Q: The target is an ABM domain-containing protein from the bacterium Lentisphaerota, and the binder is a nanobody of 117 residues, each chain numbered sequentially from its first residue. How does the starting design sit?
Target: MKDEITIIVPIYFKAECAAVGRERLLALAASTHKEAGNIMYRIHEVPGKAEQFMIYEKWQDQAALDHHMAQKYLLDFLADEDKLFAGEVKGTICSEIDVD
Starting binder: QVQLQESGGGLVQPGGSLRLSCAASGSISSIDVMGWYRQAPGKQREPVAISTSSGVTRYAEPVKGRFTISRDNAQNKVYLQMNSLKPEDTAVYYCWLWDFDRYPSSWGQGTQVTVSS

Structure prediction before any mutation:
Amino acid sequence: MKDEITIIVPIYFKAECAAVGRERLLALAASTHKEAGNIMYRIHEVPGKAEQFMIYEKWQDQAALDHHMAQKYLLDFLADEDKLFAGEVKGTICSEIDVD
Amino acid sequence: QVQLQESGGGLVQPGGSLRLSCAASGSISSIDVMGWYRQAPGKQREPVAISTSSGVTRYAEPVKGRFTISRDNAQNKVYLQMNSLKPEDTAVYYCWLWDFDRYPSSWGQGTQVTVSS
Repeated sequence: MKDEITIIVPIYFKAECAAVGRERLLALAASTHKEAGNIMYRIHEVPGKAEQFMIYEKWQDQAALDHHMAQKYLLDFLADEDKLFAGEVKGTICSEIDVD
Repeated sequence: QVQLQESGGGLVQPGGSLRLSCAASGSISSIDVMGWYRQAPGKQREPVAISTSSGVTRYAEPVKGRFTISRDNAQNKVYLQMNSLKPEDTAVYYCWLWDFDRYPSSWGQGTQVTVSS
């Protein structure tokens, strides 16, 4: 039974925050990669749009996500989010389709 | 977006207790975090206590053993029991909810807690 959780998150920073936002995402990824329950956390730039990113995440299960959501480094990042984001964004929870 | 409504703040003497309540309305993911941040005058907003929908909790070091977070998932409410209050606990306390797949997270309007003799 596959308990893995896949999330695809678009990120839109304020134009003046593109460089700082990128730095904050890279630091977030470095910390996230140390979590035992994280399978994958990849940050992608959008060519030609310095303030836009796409994050691809995979987690072992809900318990792994709960652990992640309780991490101080993430809670500190979220305390600053209104300074960084241009507007509301919503990730998409996905189920991977096996391809033969 | 989720709307958050706090209550329970006030003026209390050192050593006293307060219970903060927060009700969330709107559509909430089955995977979420609710809790409380606080901000004292001239300081950055900081996490105080959080509880995930599955029951994982985290407390800031200065409040461990004195504050207790609890949730009513059926009613989407979160509570903060604050015991043994100290003057340094004086701050605006914000209810907070994060659907991990949605940014920004949701913030309440804040409720003032003042601990003074």

A: In the model, it sits across target helices and strands, with CDR3 doing most of the work. Binder W96, W98, F100 and Y103 cover a greasy surface that includes target I7, V9, L65, M69, L75, L78, F85 and V89. Around it lie charges: binder D101 pairs with target K90, R102 with E88 and framework R45 with D82, while S105 hydrogen-bonds to E81. From CDR1, I31 and V33 reach M69; from CDR2, I50 meets A70 and L75, S54 bonds to D66 and R58 lies along K72. Structures and binding outcomes here are all computed, not measured, so experiments could disagree.

Q: Trial 1 makes two CDR3 mutations, W98F and Y103F. W98 touches target M69, L74 and L78; Y103 touches V9, L78, F85 and V89, with a backbone-to-backbone hydrogen bond to V89. Can the W98F, Y103F variant out-bind the parent?

A: No, the prediction is a tie, and the parent stays. F98 keeps M69 and L78 but loses L74. F103 keeps F85, V89 and the backbone bond, trading V9 and L78 for I11. Probably phenylalanine, still aromatic and greasy, replaces enough of what both residues supplied.

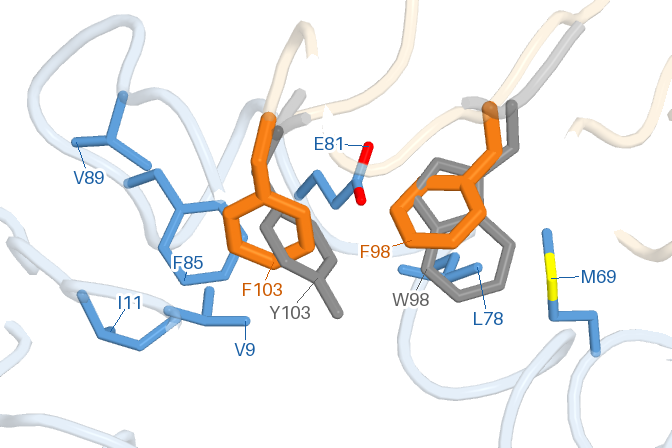
W98F and Y103F, with the old side chains in gray, the new ones in orange and target residues including M69, L78, F85 and V89 in blue. Here and below, any dashes link polar atoms that lie close in one sampled model; some don't hold up in repeat predictions, and the text doesn't count them.

Q: Trial 2 pairs S30Y in CDR1 with Y103T. S30 only grazes target Q62, while Y103 has the contacts just described. Could S30Y, Y103T cost the binder some of its grip on the target?

A: Yes, the predicted grip loosens, so neither mutation is kept. Y30 still only grazes Q62, and T103 holds nothing on the target, even losing the V89 bond. Threonine is small and not aromatic, which likely leaves the greasy patch poorly covered.

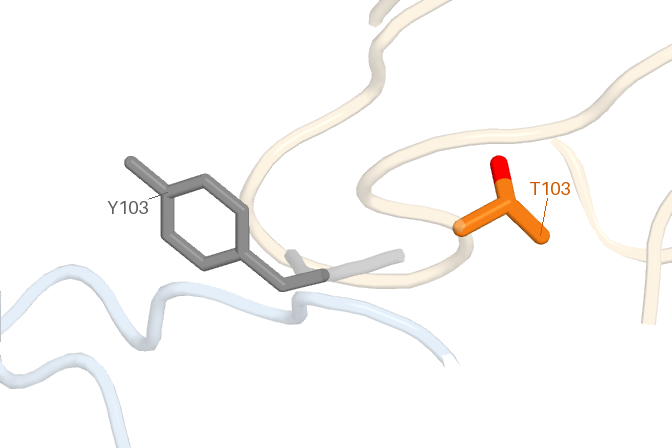
Y103T, with the old binder laid onto the new pose and no target residue close enough to be drawn.

Q: Trial 3 tries D32N in CDR1 and D99Q in CDR3. D32 just brushes target M69, and D99 has no lasting contact. Is binding impaired by D32N, D99Q?

A: Not at all; it's predicted to be enhanced, and both mutations join the parent. The new residues touch no more than the old ones did, though binder R102 now also rests on target K90. The contacts don't explain the gain. One possibility is that removing two negative charges suits a target surface rich in acids.

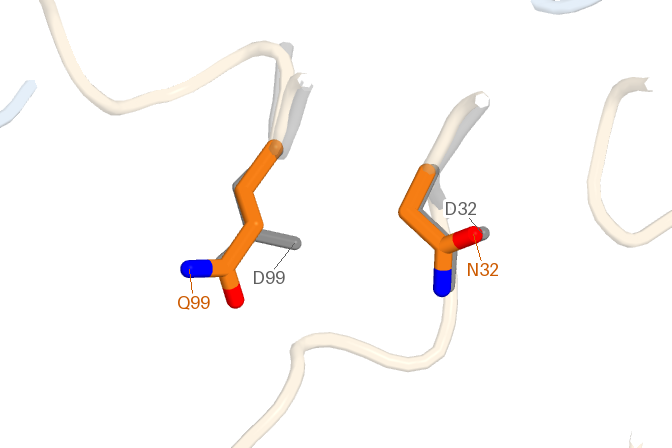
D32N and D99Q, with no target residue close enough to be drawn.

Q: Trial 4 combines W96L and P104T in CDR3. W96 covers target L75 and L78, and P104 lies against E81 and E88. Rate W96L, P104T: helps, hurts, or neutral?

A: Hurts, and by a large predicted margin; the parent stays. L96 loses its target contacts altogether. T104 keeps E88 and gains a hydrogen bond to the backbone of V89, but that doesn't rescue the pair. Leucine is smaller than tryptophan and has no ring, which may explain the lost cover over L75 and L78.

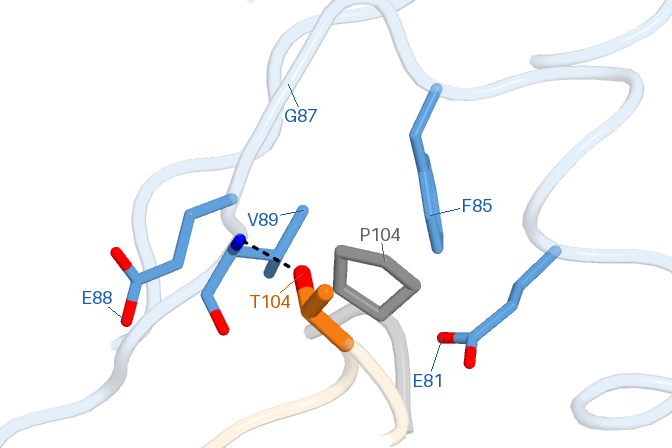
P104T beside target E81, F85, G87, E88 and V89.

Q: Trial 5 joins S54L in CDR2 to Y103E. S54 hydrogen-bonds to target D66; Y103 lies among V9, L78, F85 and V89. Would one anticipate the S54L, Y103E variant to bind the target less well than the parent?

A: Yes, much weaker binding is anticipated by the model, and the parent is unchanged. No trustworthy pose emerges, so there are no new contacts to read. A likely problem is the negative charge that glutamate would bring to a greasy patch, though S54L may share the blame.

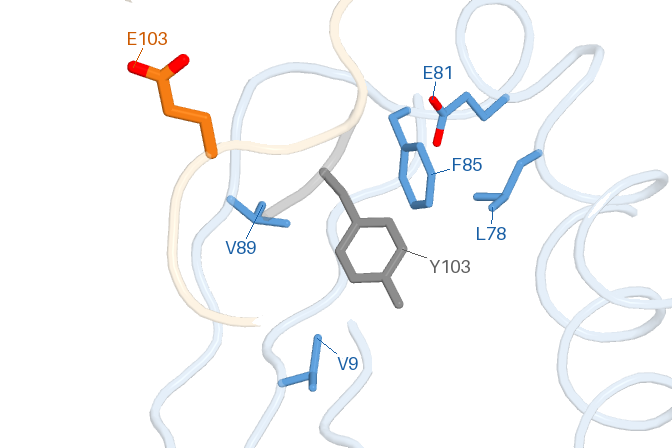
Y103E laid onto the earlier design's pose, near target V9, L78, E81, F85 and V89.

Q: Trial 6 enlarges two side chains, with I50Y in CDR2 and P104W in CDR3. I50 rests on target A70 and L75, and P104 on E81 and E88. Is the I50Y, P104W variant a stronger binder?

A: No, it's predicted to be a far weaker one, and neither mutation is carried forward. Again the model offers no dependable placement. Both new residues are much bulkier than the old, so crowding is plausible, but the pair can't show which one matters more.

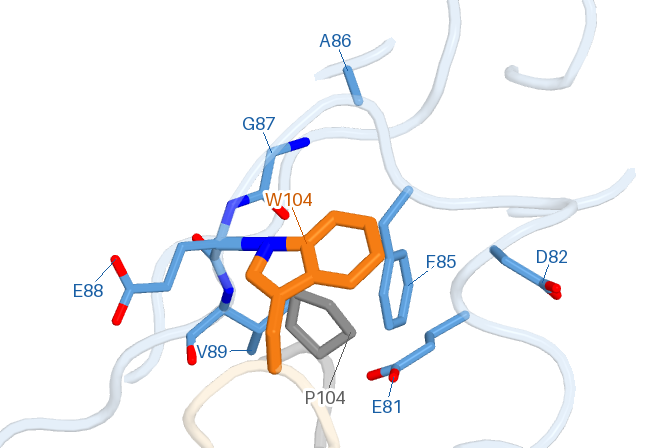
P104W near target residues including E81, D82, F85, E88 and V89.

Q: Trial 7 mutates two neighbors in the greasy patch, F100W and Y103M. In the parent, F100 touches target I7, L65, M69 and I93, while Y103 still covers V9, L78, F85 and V89. Can the F100W, Y103M variant out-bind the parent?

A: No, it falls short in the prediction, and the parent stays. W100 loses L65 but keeps the other three. M103 loses V9 yet keeps L78, F85, V89 and the backbone bond. Methionine is greasy but lacks a ring, which may be part of the cost; the larger ring at 100 may be another.

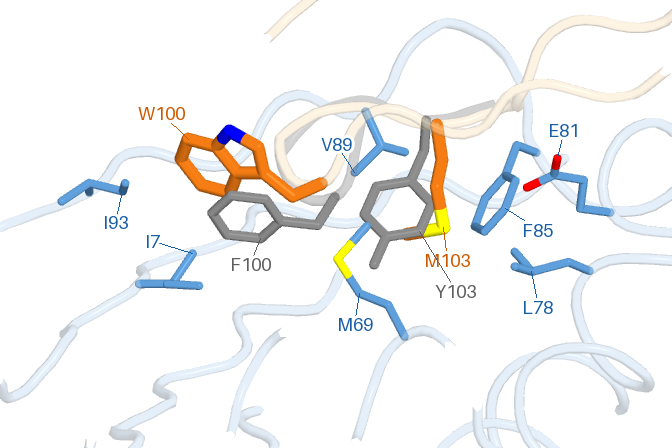
F100W and Y103M, with target residues including I7, M69, L78, F85, V89 and I93.

Q: Trial 8 puts rings at two positions, with R58Y in CDR2 and Y103W in CDR3. R58 lies along target K72, and Y103 has its usual contacts around F85 and V89. Could R58Y, Y103W cost the binder some of its grip on the target?

A: No, the predicted grip tightens, and both mutations enter the parent. Y58 now reaches A70 and L75 as well as K72. W103 keeps V9, F85, V89 and the backbone bond but gives up L78. A fair inference is that Y58 adds greasy contact while removing a positive charge beside K72, though the pair doesn't isolate either mutation.

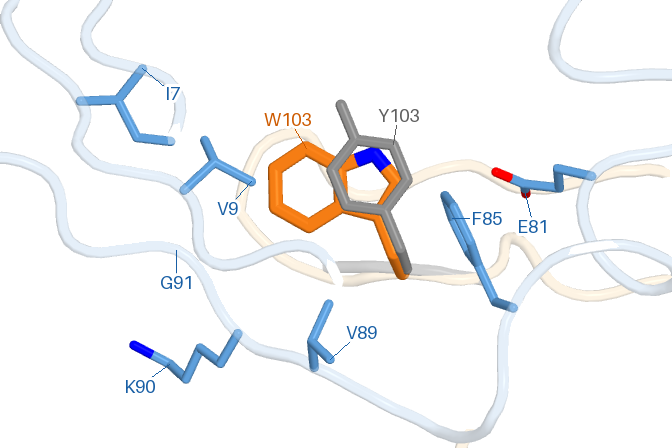
Y103W beside target residues including V9, F85, V89, K90 and G91.

Q: Trial 9 changes both of those positions again, to Y58V and W103F. Y58 covers target A70, K72 and L75; W103 covers V9, F85 and V89. Is binding impaired by Y58V, W103F?

A: Yes, badly impaired according to the model, so Y58 and W103 remain. V58 keeps only A70. F103 holds all of W103's contacts and recovers L78, so the visible loss is at 58, where valine is smaller and has no ring. Even so, those few contacts don't fully account for so large a drop.

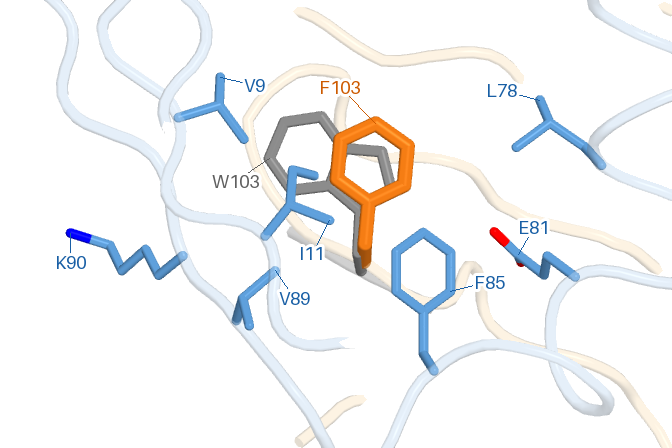
W103F with target residues including V9, L78, F85, V89 and K90.

Q: Trial 10 tests V33Q in CDR1 with S105P in CDR3. V33 rests on target M69. S105 hydrogen-bonds to E81 through both its backbone and its side chain. Rate V33Q, S105P: helps, hurts, or neutral?

A: Hurts, in the model's view, and the parent stays. Q33 keeps M69 and adds a hydrogen bond to its backbone, while P105 turns to L78 and loses both bonds to E81. Proline has no hydroxyl to replace serine's, so the lost polar contact probably outweighs what Q33 gains.

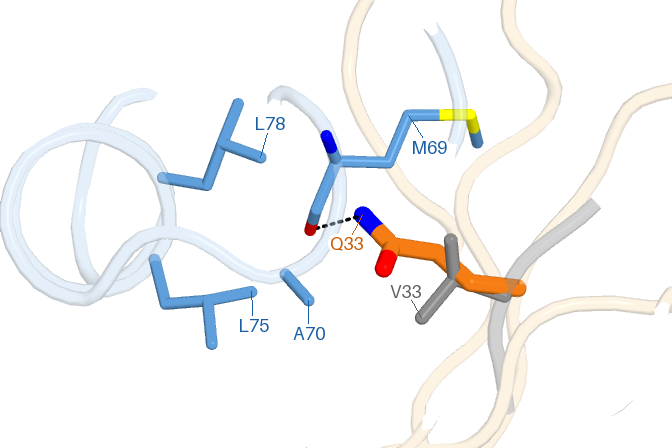
V33Q near target M69, A70, L75 and L78.

Q: Trial 11 makes V33A in CDR1 and T52V in CDR2. V33 touches target M69, and T52 touches D66. Would one anticipate the V33A, T52V variant to bind the target less well than the parent?

A: No; the model anticipates better binding, and both mutations are carried forward. A33 merely skims M69, but V52 now reaches M69 as well as D66, and binder S54 settles more closely on D66. Swapping threonine's hydroxyl for a methyl group plausibly suits greasy M69, although the two mutations aren't separated.

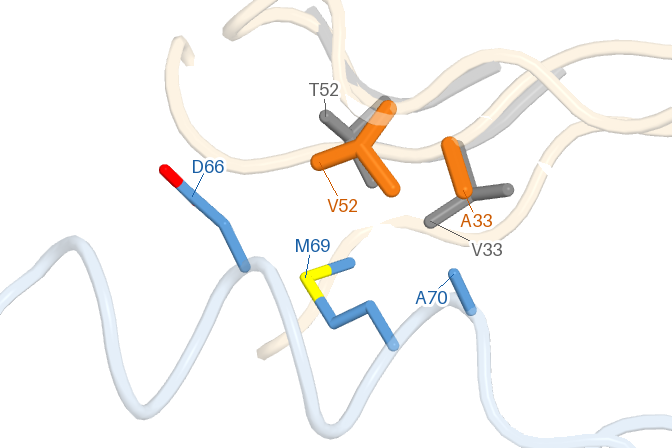
V33A and T52V, with target D66, M69 and A70.

Q: Trial 12 trims CDR2 with S54G and Y58A. S54 bonds to target D66 and rests on it; Y58 covers A70, K72 and L75. Is the S54G, Y58A variant a stronger binder?

A: No, it's predicted to bind about as well, and the parent is kept. G54 and A58 leave only glancing contact with D66 and A70. Binder V56 moves onto D66 and P104 onto F85, which may compensate, but the contacts don't really explain a tie after such trimming.

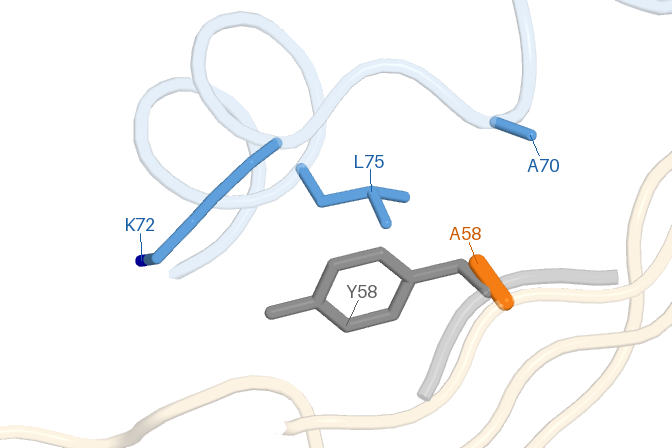
Y58A near target A70, K72 and L75.

Q: Trial 13 pairs F100Y with S105D, both in CDR3. F100 touches target I7, L65 and M69, and S105 makes its two hydrogen bonds to E81. Can the F100Y, S105D variant out-bind the parent?

A: No, it falls far short in the prediction, and the parent stays. The model can't place this variant reliably. Aspartate would bring a negative charge toward E81, also negative, and tyrosine would add a polar hydroxyl to a greasy site; either could contribute.

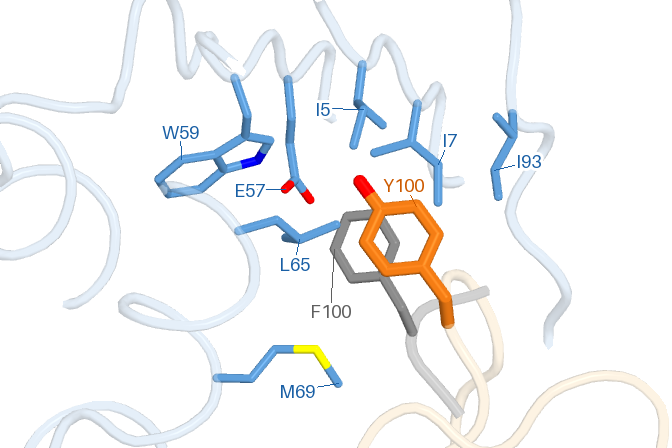
F100Y laid onto the earlier design's pose, with target residues including I7, L65, M69 and I93.

Q: Trial 14 keeps S105D but tries F100R beside it. The parent's F100 and S105 still make the contacts just named. Could F100R, S105D cost the binder some of its grip on the target?

A: Yes, the predicted grip loosens greatly, and neither mutation is kept. The whole binder shifts. R100 touches only I93, D105 holds nothing, and binder I31 loses Q62, L65 and M69. A positive charge is probably a poor replacement for a greasy ring here, with D105 a possible second fault.

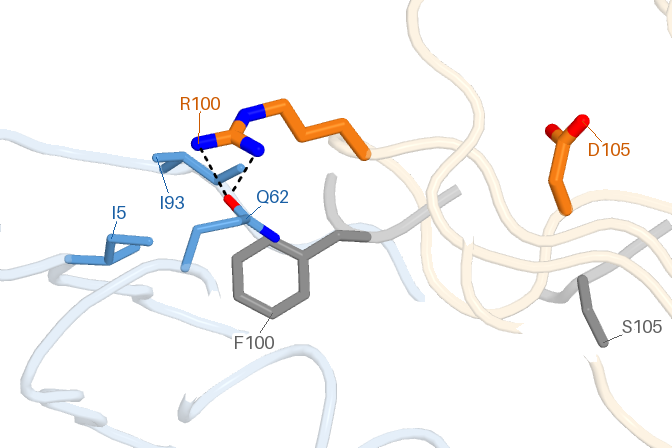
F100R and S105D, with the old binder laid onto the new pose and target I5, Q62 and I93 drawn.

Q: Trial 15 has D101E and W103F in CDR3. D101 pairs with target K90, shares a backbone-to-backbone hydrogen bond with G91 and touches I93; W103 covers V9, F85 and V89. Is binding impaired by D101E, W103F?

A: No, the model has it preserved, and the parent stays as it was. E101 keeps the G91 bond but swaps K90 for I7 and V9, with its charge uncomfortably near E57. F103 keeps W103's contacts and adds L78. Phenylalanine, another greasy ring, likely serves almost as well at 103.

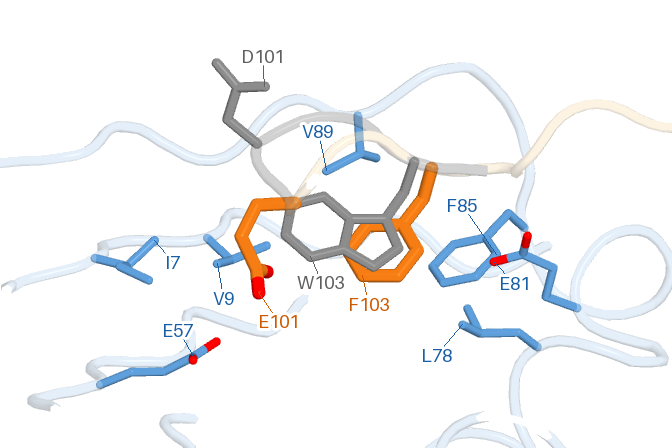
D101E and W103F, with target residues including I7, V9, E57, L78, F85 and V89.

Q: Trial 16 places two acids in CDR3, F100D and R102D. F100 touches target I7, L65 and M69, while R102 rests on K90 despite their like charges. Rate F100D, R102D: helps, hurts, or neutral?

A: Hurts, and severely by prediction; the parent stays. D102 does form a salt bridge with K90, but D100 touches nothing and binder I31 loses its three contacts. A charged, short side chain likely can't fill the place of phenylalanine, and the new salt bridge doesn't make up for it.

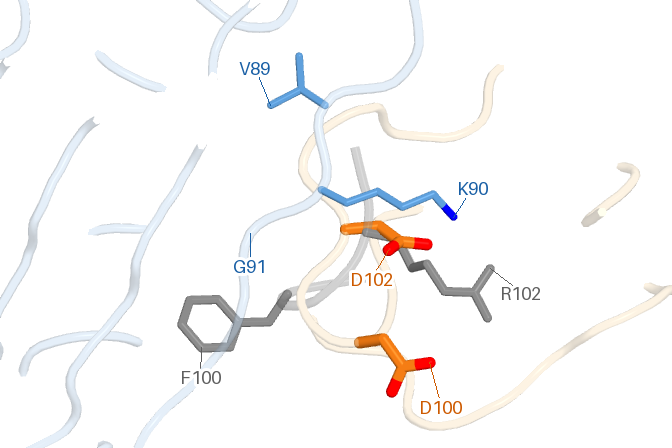
F100D and R102D, with the old binder laid onto the new pose near target V89, K90 and G91.

Q: Trial 17 revisits CDR2 with S54N and Y58A. S54 bonds to target D66, and Y58 covers A70, K72 and L75. Would one anticipate the S54N, Y58A variant to bind the target less well than the parent?

A: Yes, weaker binding is anticipated by the model, and the parent holds. N54 keeps its D66 contacts, A58 just grazes A70, and binder D101 loses its salt bridge with K90. Losing the tyrosine ring may matter, but A58 tied alongside G54, so the contacts leave the difference unexplained.

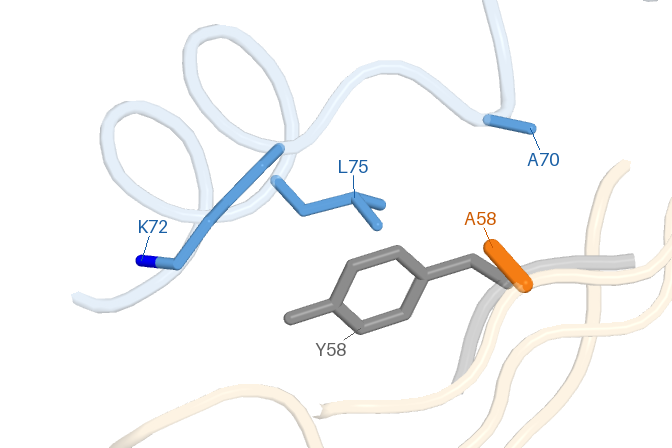
Y58A near target A70, K72 and L75.

Q: Trial 18 tries T57F in CDR2 and W96Y in CDR3. T57 only skims target A70; W96 covers L75 and L78. Is the T57F, W96Y variant a stronger binder?

A: No, it's a weaker binder by prediction, and the parent is unchanged. F57 gains nothing over T57, while Y96 loses L75 and only brushes L78. Tyrosine's smaller, more polar ring probably covers the two leucines less well.

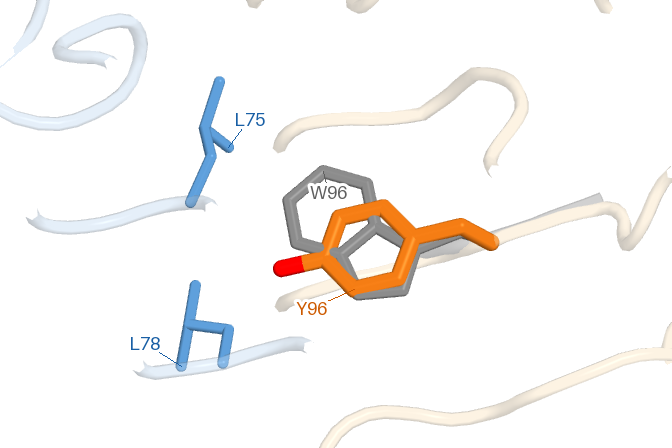
W96Y near target L75 and L78.

Q: Which design is best overall, and what does it carry?

A: It's the parent set in trial 11, with D32N, V33A, T52V, R58Y, D99Q and Y103W. It is predicted to bind far better than the starting design, and its modelled interface is confident.
Final binder: QVQLQESGGGLVQPGGSLRLSCAASGSISSINAMGWYRQAPGKQREPVAISVSSGVTYYAEPVKGRFTISRDNAQNKVYLQMNSLKPEDTAVYYCWLWQFDRWPSSWGQGTQVTVSS

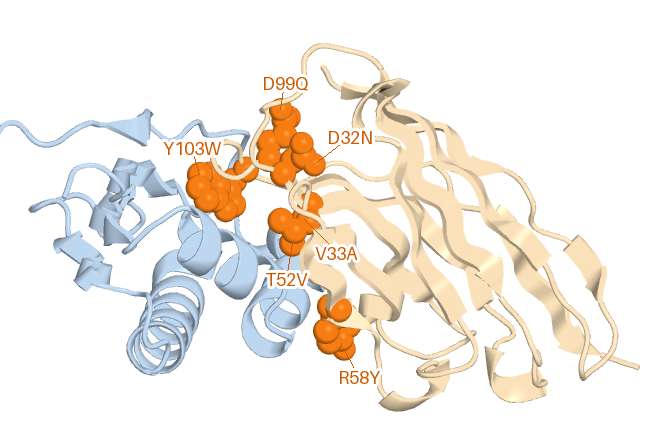
The whole final complex, with the target in pale blue, the binder in pale orange and the side chains that differ from the start as orange spheres.

Q: What, then, does this target want from a binder?

A: The predictions favor a greasy, ring-rich CDR3 with polar contacts at its edges. Position 103 wants a flat aromatic against target V9, F85 and V89: tryptophan is in the best design, phenylalanine ties in two pairings, and threonine, methionine and glutamate all appear in losing pairs. At 100, keep phenylalanine against I7, L65 and M69; tryptophan, tyrosine, arginine and aspartate all sit in losing pairs, the last three in heavy losses. Tryptophan at 96 suits L75 and L78 better than leucine or tyrosine seems to, while 98 appears to accept phenylalanine.

At the edges, serine at 105 answers E81, and proline or aspartate there is best avoided. Proline at 104 is also the safer choice, since threonine and tryptophan both come with large losses. An acid at 101 can reach K90, though glutamate ties without that contact.

In CDR2, valine at 52 goes with a gain, and a small residue at 54 looks sensible beside D66. Tyrosine at 58 is favored but less certain, because alanine ties once and loses once. Losing the negative charges at 32 and 99 also goes with a gain, for reasons the contacts don't show. Because every trial changes two residues, these remain leanings rather than proven rules for single positions. Above all, avoid putting charge into the greasy center.